Minibinder variants against a Helicobacter DapH/DapD/GlmU-related protein

The target is a DapH/DapD/GlmU-related protein from Helicobacter, possibly a single domain of it.

Target sequence: MGENVFIFENVVLQPFVKIGDNVSILPASIVCHDSYIGDHCFVASGVCINGFVEVRSNCFLGAGSIIKNGVCLGEKSLIGAGCCILKDTNTGSVYRSSDAIRLSKNSWDINL

Starting binder: SYEKRLAKRLLKVVKQFYRILNIPEDEKMEEIARKMLRSIKNDDDDELEEVAKGFGKEAGNGLVEFVRVVRERYKRAQ

Co-folded model of the target and the binder:
Amino acid sequence: MGENVFIFENVVLQPFVKIGDNVSILPASIVCHDSYIGDHCFVASGVCINGFVEVRSNCFLGAGSIIKNGVCLGEKSLIGAGCCILKDTNTGSVYRSSDAIRLSKNSWDINL
Amino acid sequence: SYEKRLAKRLLKVVKQFYRILNIPEDEKMEEIARKMLRSIKNDDDDELEEVAKGFGKEAGNGLVEFVRVVRERYKRAQ
């Protein structure tokens, strides 16, 4: 584990995780086995970094985002809150999730 | 002291956001860190919300969340 690392409450670090310098991991995030978090990364709350993920330096992972196993996030990737990243990202990529869509019917009128 | 160590760590976090957003380091970093520290000590988000706007929606929200979590630790240390 590197220097100047903030690991907050209820963070799970599975086996063989490596963390660089100047990393913040906010509460309730999980970093699954064999994943790497590079220097200067910010991981917001409730993020799920699956197994064998490489988060390169200077990435921002927004709250509630999910990184699929085996993905490599290129340096300076900015992952917005709630994003689900299924493939490698290019250096400097920016991702943003869509807002929830409110349907016109109320829940008691919808046939499930 | 705890407060002095916290102030140094806050400045490093400001530098972290500058690096992520590709903002050249400037003299405002120390002012931003001081505003974050005041927000923590005074349990007040007014200055913090203004600072966060300067970092854009996603990173700004992350900064606010970071400060609020650190504030709870600070309160427990008192």
């Amino acid at each position: 584990m590197g220097e100047n690392v903030f690991i907050f409450e209820n963070v799970v670090l599975q086996p063989f995780v490596k963390i660089g310098d100047n990393v913040s991991i906010l509460p309730a995030s999980i970093v699954c086995h064999d994943s790497y978090i590079g220097d200067h990364c910010f991981v917001a709350s409730g993020v799920c970094i699956n197994g064998f993920v490489e988060v390169r330096s200077n990435c921002f992972l927004g709250a509630g985002s999910i990184i699929k196993n085996g993905v490599c996030l290129g340096e300076k990737s900015l992952i917005g809150a709630g994003c689900c990243i299924l493939k490698d990202t290019n250096t400097g990529s920016v991702y943003r999730s869509s807002d929830a869509i409110r349907l016109s019917k109320n829940s008691w009128d919808i046939n499930l | 002291s705890y407060e002095k160590r916290l102030a140094k760590r806050l400045l490093k976090v400001v530098k972290q956001f500058y690096r992520i957003l590709n903002i050249p380091e400037d003299e405002k970093m120390e002012e931003i860190a001081r505003k974050m520290l005041r927000s923590i000590k005074n349990d007040d988000d007014d200055e913090l919300e203004e600072v966060a706007k300067g970092f854009g929606k996603e990173a700004g929200n992350g900064l606010v969340e970071f400060v609020r979590v650190v504030r709870e630790r600070y309160k427990r240390a008192q």

Nothing here comes from a binding experiment; every structure and outcome is a computed prediction.

Variant 1. With R19->K in helix 1, the binder is predicted to bind the target about as before. Binder R19 lies against target H40 and hydrogen bonds to target N58. Lysine keeps the positive charge and the H40 contact but drops the hydrogen bond, which therefore seems to add little. The starting design remains the template, the best design so far and the base for the next change.

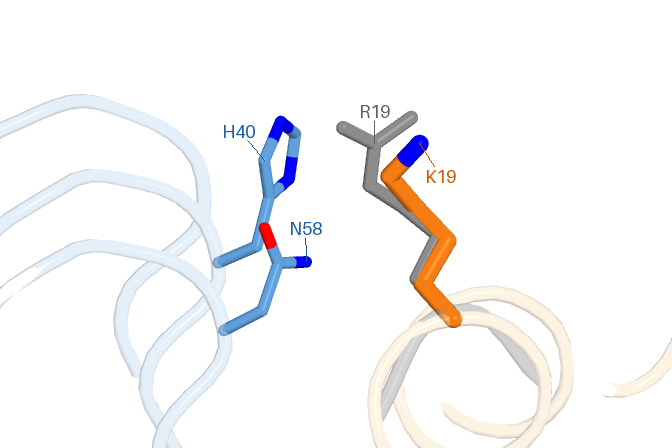
R19->K beside target H40 and N58, with the old side chain in gray, the new one in orange and target residues in blue. Dashes in these pictures mark polar contacts in a single prediction; the discussion ignores those that don't recur across predictions.

Variant 2. Carrying R9->W in helix 1, the modelled complex appears about as stable as the template. Arginine and tryptophan both rest on target F6, and the large ring brings no evident advantage. Elsewhere, binder N22 and K57 pick up target K76 and R96, while binder E58 loses its hydrogen bond to the target A81 backbone and binder E65 leaves target L26. R9 stays.

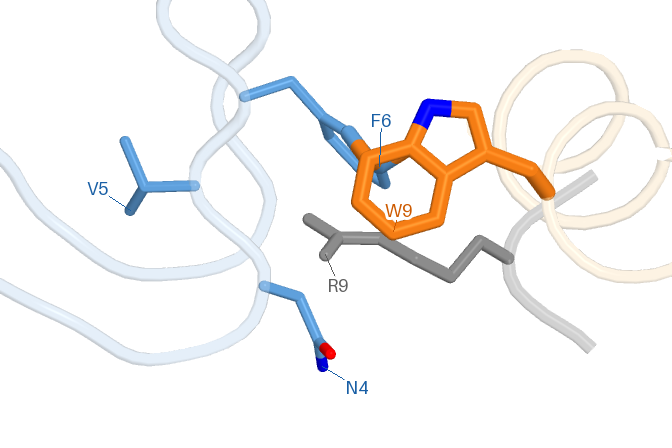
R9->W with target N4, V5 and F6.

Variant 3. For E58->K in helix 4, the computed verdict is detrimental. Binder E58 sits against target L78 and G80, hydrogen bonds to the backbone of target A81 and forms a salt bridge with target R96. The lysine variant cannot be placed reliably, so its contacts are unknown. Repulsion between the new positive charge and R96 is a plausible cause. The change is dropped.

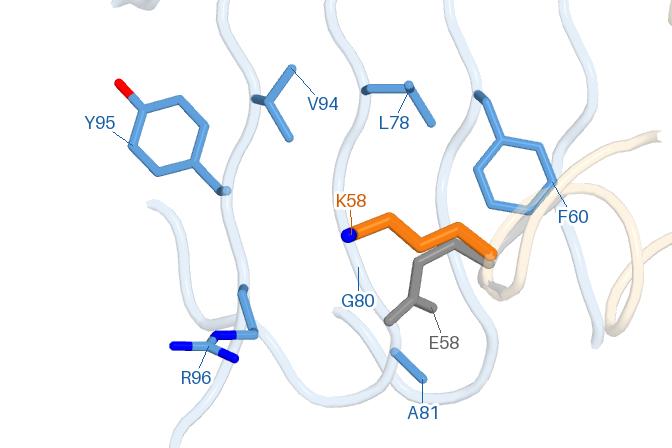
E58->K among target residues including L78, G80, A81 and R96.

Variant 4. With E58->R, the binder is predicted to bind the target less readily. Again the model gives no trustworthy arrangement to inspect. Like lysine, arginine can neither pair with target R96 through opposite charge nor accept a hydrogen bond with its side chain, which suggests that this patch disfavors a basic residue. The template keeps E58.

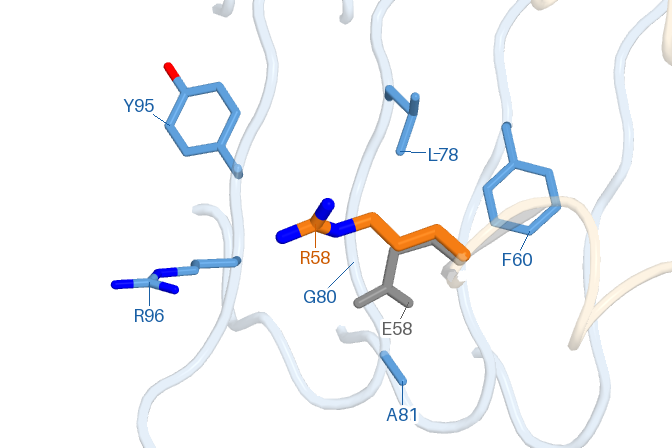
E58->R with target F60, L78, A81 and R96 among the residues drawn.

Variant 5. Carrying V69->A in helix 4, the modelled complex appears more stable than the template. Alanine touches target F8 and P27 just as valine does, and binder F17 loses contact with target F60, so the contacts do not explain the gain. Alanine generally suits a helix better than beta-branched valine, which may be what helps. A69 enters the template.

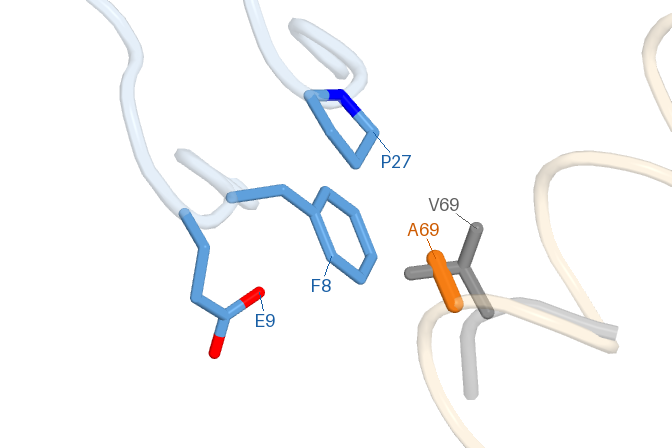
V69->A next to target F8, E9 and P27.

Variant 6. For R9->S, the computed effect is inconsequential. In the current template, binder R9 both leans on target F6 and hydrogen bonds to the target V5 backbone. The much shorter serine retains only the F6 contact, and binder V13 comes away from that same ring. Neither loss seems costly, and the template is unchanged.

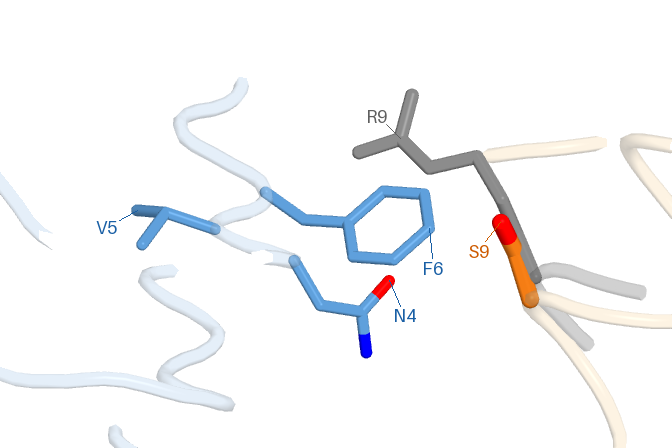
R9->S alongside target N4, V5 and F6.

Variant 7. With R9->H, the binder is expected to bind the target less readily. Histidine still meets target F6, but the bond to target V5 and the contact from binder V13 disappear, as they do with serine. Here binder F66 also loses target F6, while binder F17 regains target F60. Since serine and tryptophan are tolerated, the disturbed aromatic packing of F66 is a likelier cause than the missing arginine. R9 is retained.

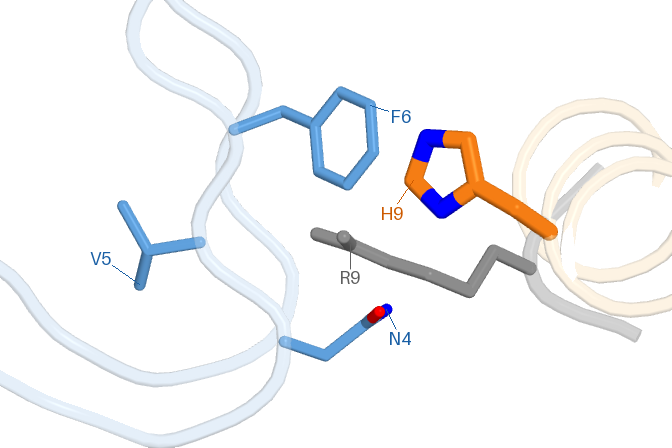
R9->H near target N4, V5 and F6.

Variant 8. Carrying F66->S in helix 4, the modelled complex appears far less stable than the template. Binder F66 nestles among target F6, F8, L26 and F42, a hydrophobic and largely aromatic surface. With serine there is no dependable binding geometry. A small polar side chain presumably leaves this surface uncovered and removes a central anchor. F66 stays.

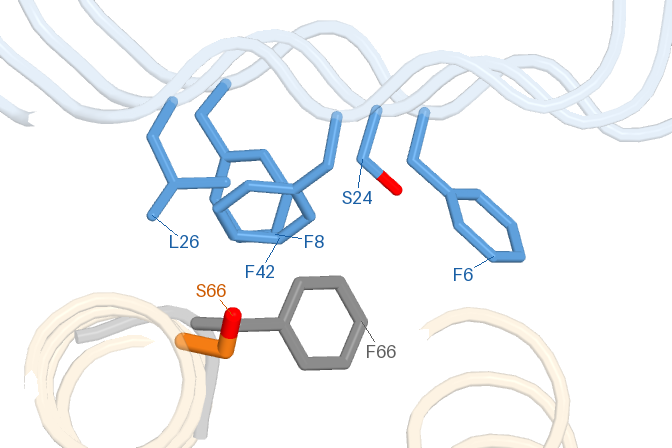
F66->S amid target F6, F8, S24, L26 and F42.

Variant 9. For A59->W in helix 4, the computed verdict is neutral. Binder A59 only grazes target F60, whereas tryptophan spreads across target F60, L78, I79, G80 and V94. Binder F17 replaces binder I20 against F60, and binder E65 and R73 add contacts with target S45 and E9. Why the broader footprint brings no gain is not apparent from the contacts. The template keeps A59.

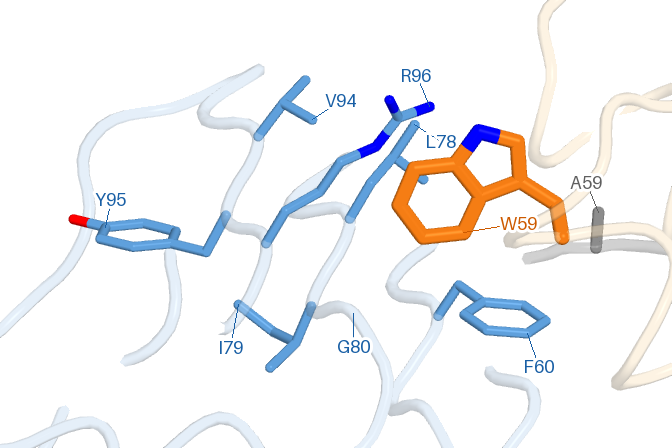
A59->W with target residues including F60, L78, I79, G80 and V94.

Variant 10. With F17->H in helix 1, predicted binding is much as before. Either ring lies on target F42, so this position seems to accept a smaller, more polar aromatic group. New contacts from binder R9, K12 and V70 to target N4, N22 and F6, respectively, bring no net benefit. The change is not carried forward.

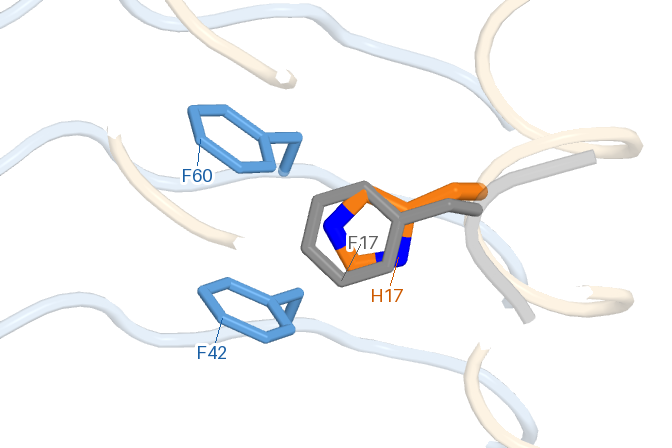
F17->H beside target F42 and F60.

Variant 11. Carrying Q16->M in helix 1, the modelled complex appears far more stable than the template. Binder Q16 hydrogen bonds to the backbone of target N22 and C41 and touches target H40 and F42. Methionine gives up those bonds and fits against H40, C41 and F42. Nearby, binder R9 gains packing and a backbone hydrogen bond with target N4, and the binder K12 backbone bonds to target N22. A flexible nonpolar chain probably suits this site because it avoids the cost of stripping water from an amide. M16 joins A69 in the template.

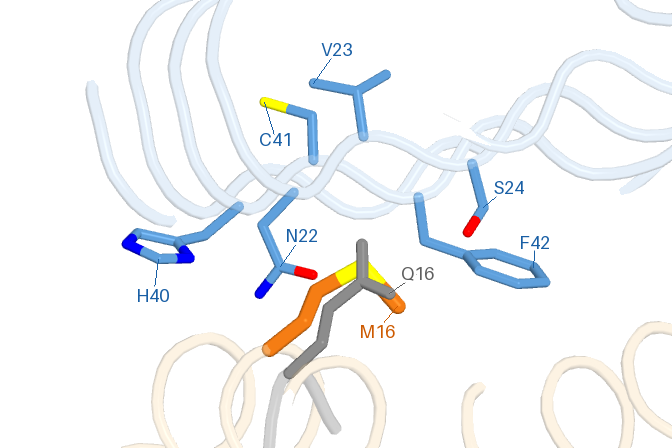
Q16->M with target N22, H40, C41 and F42 among the residues shown.

Variant 12. For A69->E, the computed effect is negligible. Alanine in this template touches target F8; glutamate also reaches target P27 but puts its negative charge close to target E9. Binder E65 stops packing against target S45. Added contact and repulsion may cancel, and tolerance of glutamate, another good helix former, fits the idea that valine's branching is the drawback here. A69 stays.

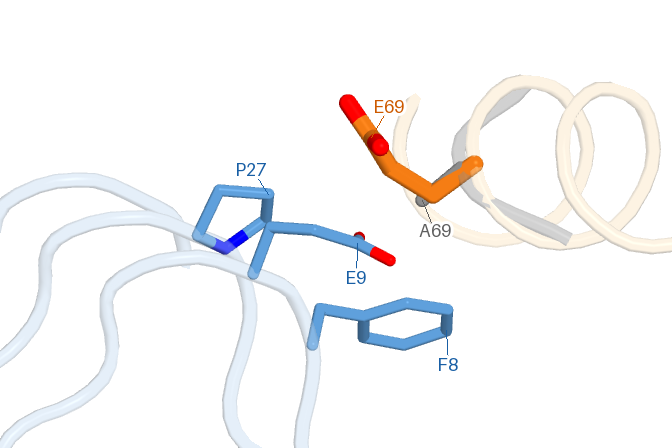
A69->E near target F8, E9 and P27.

Variant 13. With M16->H, the binder is predicted to bind the target far less readily. Histidine keeps the contacts with target H40, C41 and F42 and adds hydrogen bonds to the backbone of target N22, H40 and C41, while binder R9 loses its hold on target N4. Both glutamine and histidine form hydrogen bonds here and both fare much worse than methionine, suggesting that nonpolar fit matters more at this site. M16 is retained.

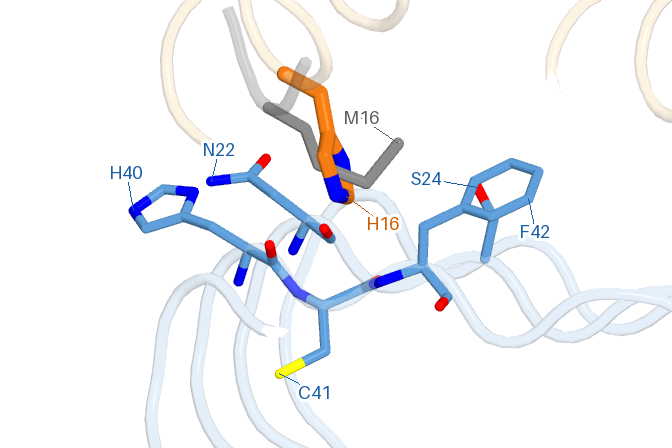
M16->H among target N22, S24, H40, C41 and F42.

Variant 14. Carrying A59->P, the modelled complex appears roughly as stable as the template. Proline, like alanine, hardly reaches target F60. Binder E58 slips off target F60 and L78, and binder E65 loses its packing with target S45. Although proline usually strains a helix, this position seems indifferent to the side chains tried. The template stands.

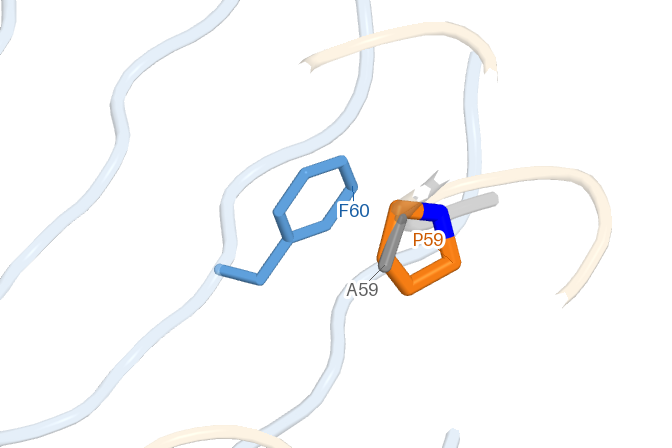
A59->P next to target F60.

Variant 15. For N22->D in a binder loop, the computed verdict is inconsequential. The hydrogen bond from binder N22 to target K76 becomes a salt bridge, and binder E65 again loses its packing against target S45. Charge pairs open to water often gain little over a neutral hydrogen bond, which may apply here. The binder keeps N22.

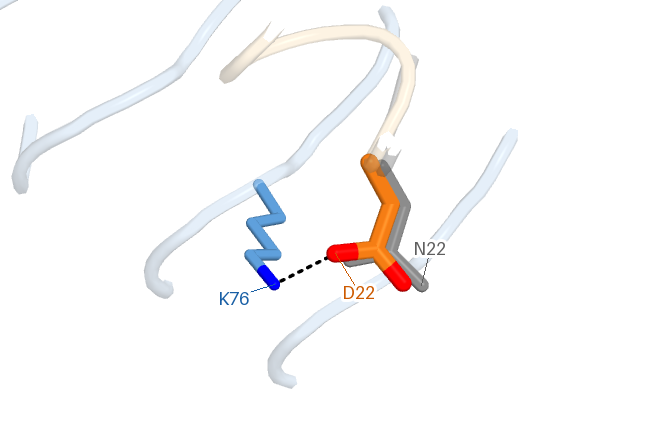
Binder N22->D beside target K76.

Variant 16. With V70->A in helix 4, the binder is expected to bind the target about as before. Valine touches target F6 and F8, while alanine reaches only F8. Binder L6 comes into contact with F6 and may make up for the lost methyl groups. V70 remains in the template.

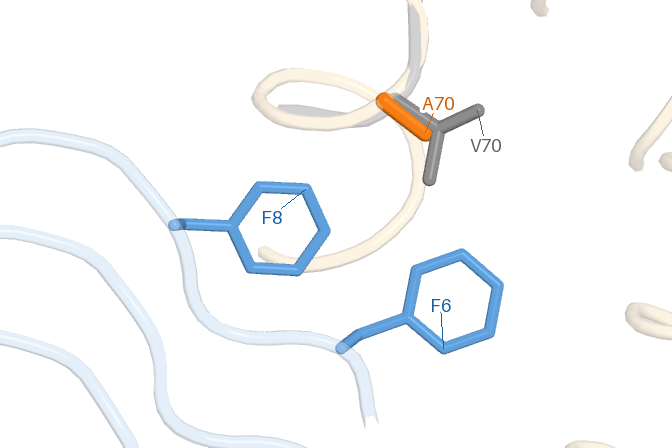
V70->A with target F6 and F8.

Variant 17. Carrying E58->D, the modelled complex appears about as stable as the template. Here binder E58 contacts target F60, L78 and G80 and bonds to the target A81 backbone. The shorter aspartate keeps F60 and L78, gives up G80 and A81, and forms a salt bridge with target R96; binder E65 no longer packs against target S45. Set beside lysine and arginine, this suggests that charge matters more than reach. E58 stays.

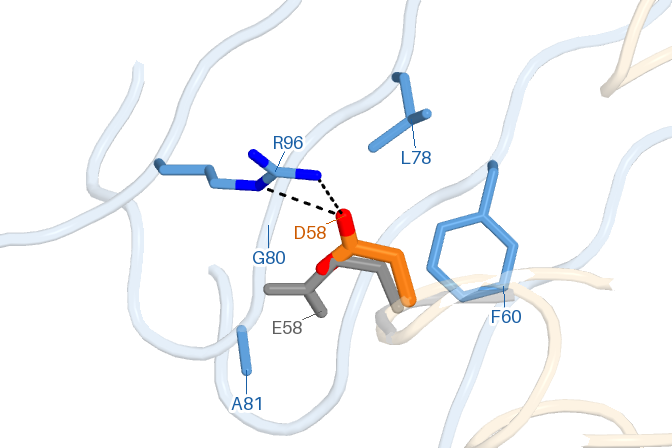
E58->D among target F60, L78, G80, A81 and R96.

The best design overall is variant 11, which combines V69->A with Q16->M. It is predicted to bind far better than the starting design, and its interface is modelled with confidence.

Final binder: SYEKRLAKRLLKVVKMFYRILNIPEDEKMEEIARKMLRSIKNDDDDELEEVAKGFGKEAGNGLVEFVRAVRERYKRAQ

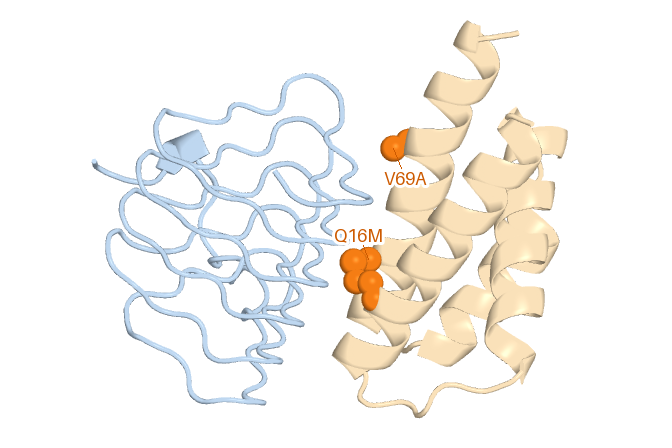
The whole final complex, with the target in pale blue, the binder in pale orange and the changed side chains, M16 and A69, as orange spheres.

The predictions favor a binder that covers the target's hydrophobic loop residues with helices 1 and 4. Two binder positions stand out. Position 66 calls for a large hydrophobic side chain such as phenylalanine over target F6, F8, L26 and F42. Position 16 does best with methionine against target H40, C41 and F42. Binder position 58 favors an acid of either length near target R96, and position 69 favors alanine over valine beside target F8, with glutamate tolerated.

Polar contacts surround this core in the final model, including binder E65 with target S45 and binder R73 and R76 with target E9, though no variant changes those residues. Binder positions 17, 19, 22, 59 and 70 accept the changes tried without improving. The predictions argue against serine at 66, glutamine or histidine at 16, a positive charge at 58 and histidine at 9. Extra hydrogen bonds or a wider contact area do not by themselves improve predicted binding to this target.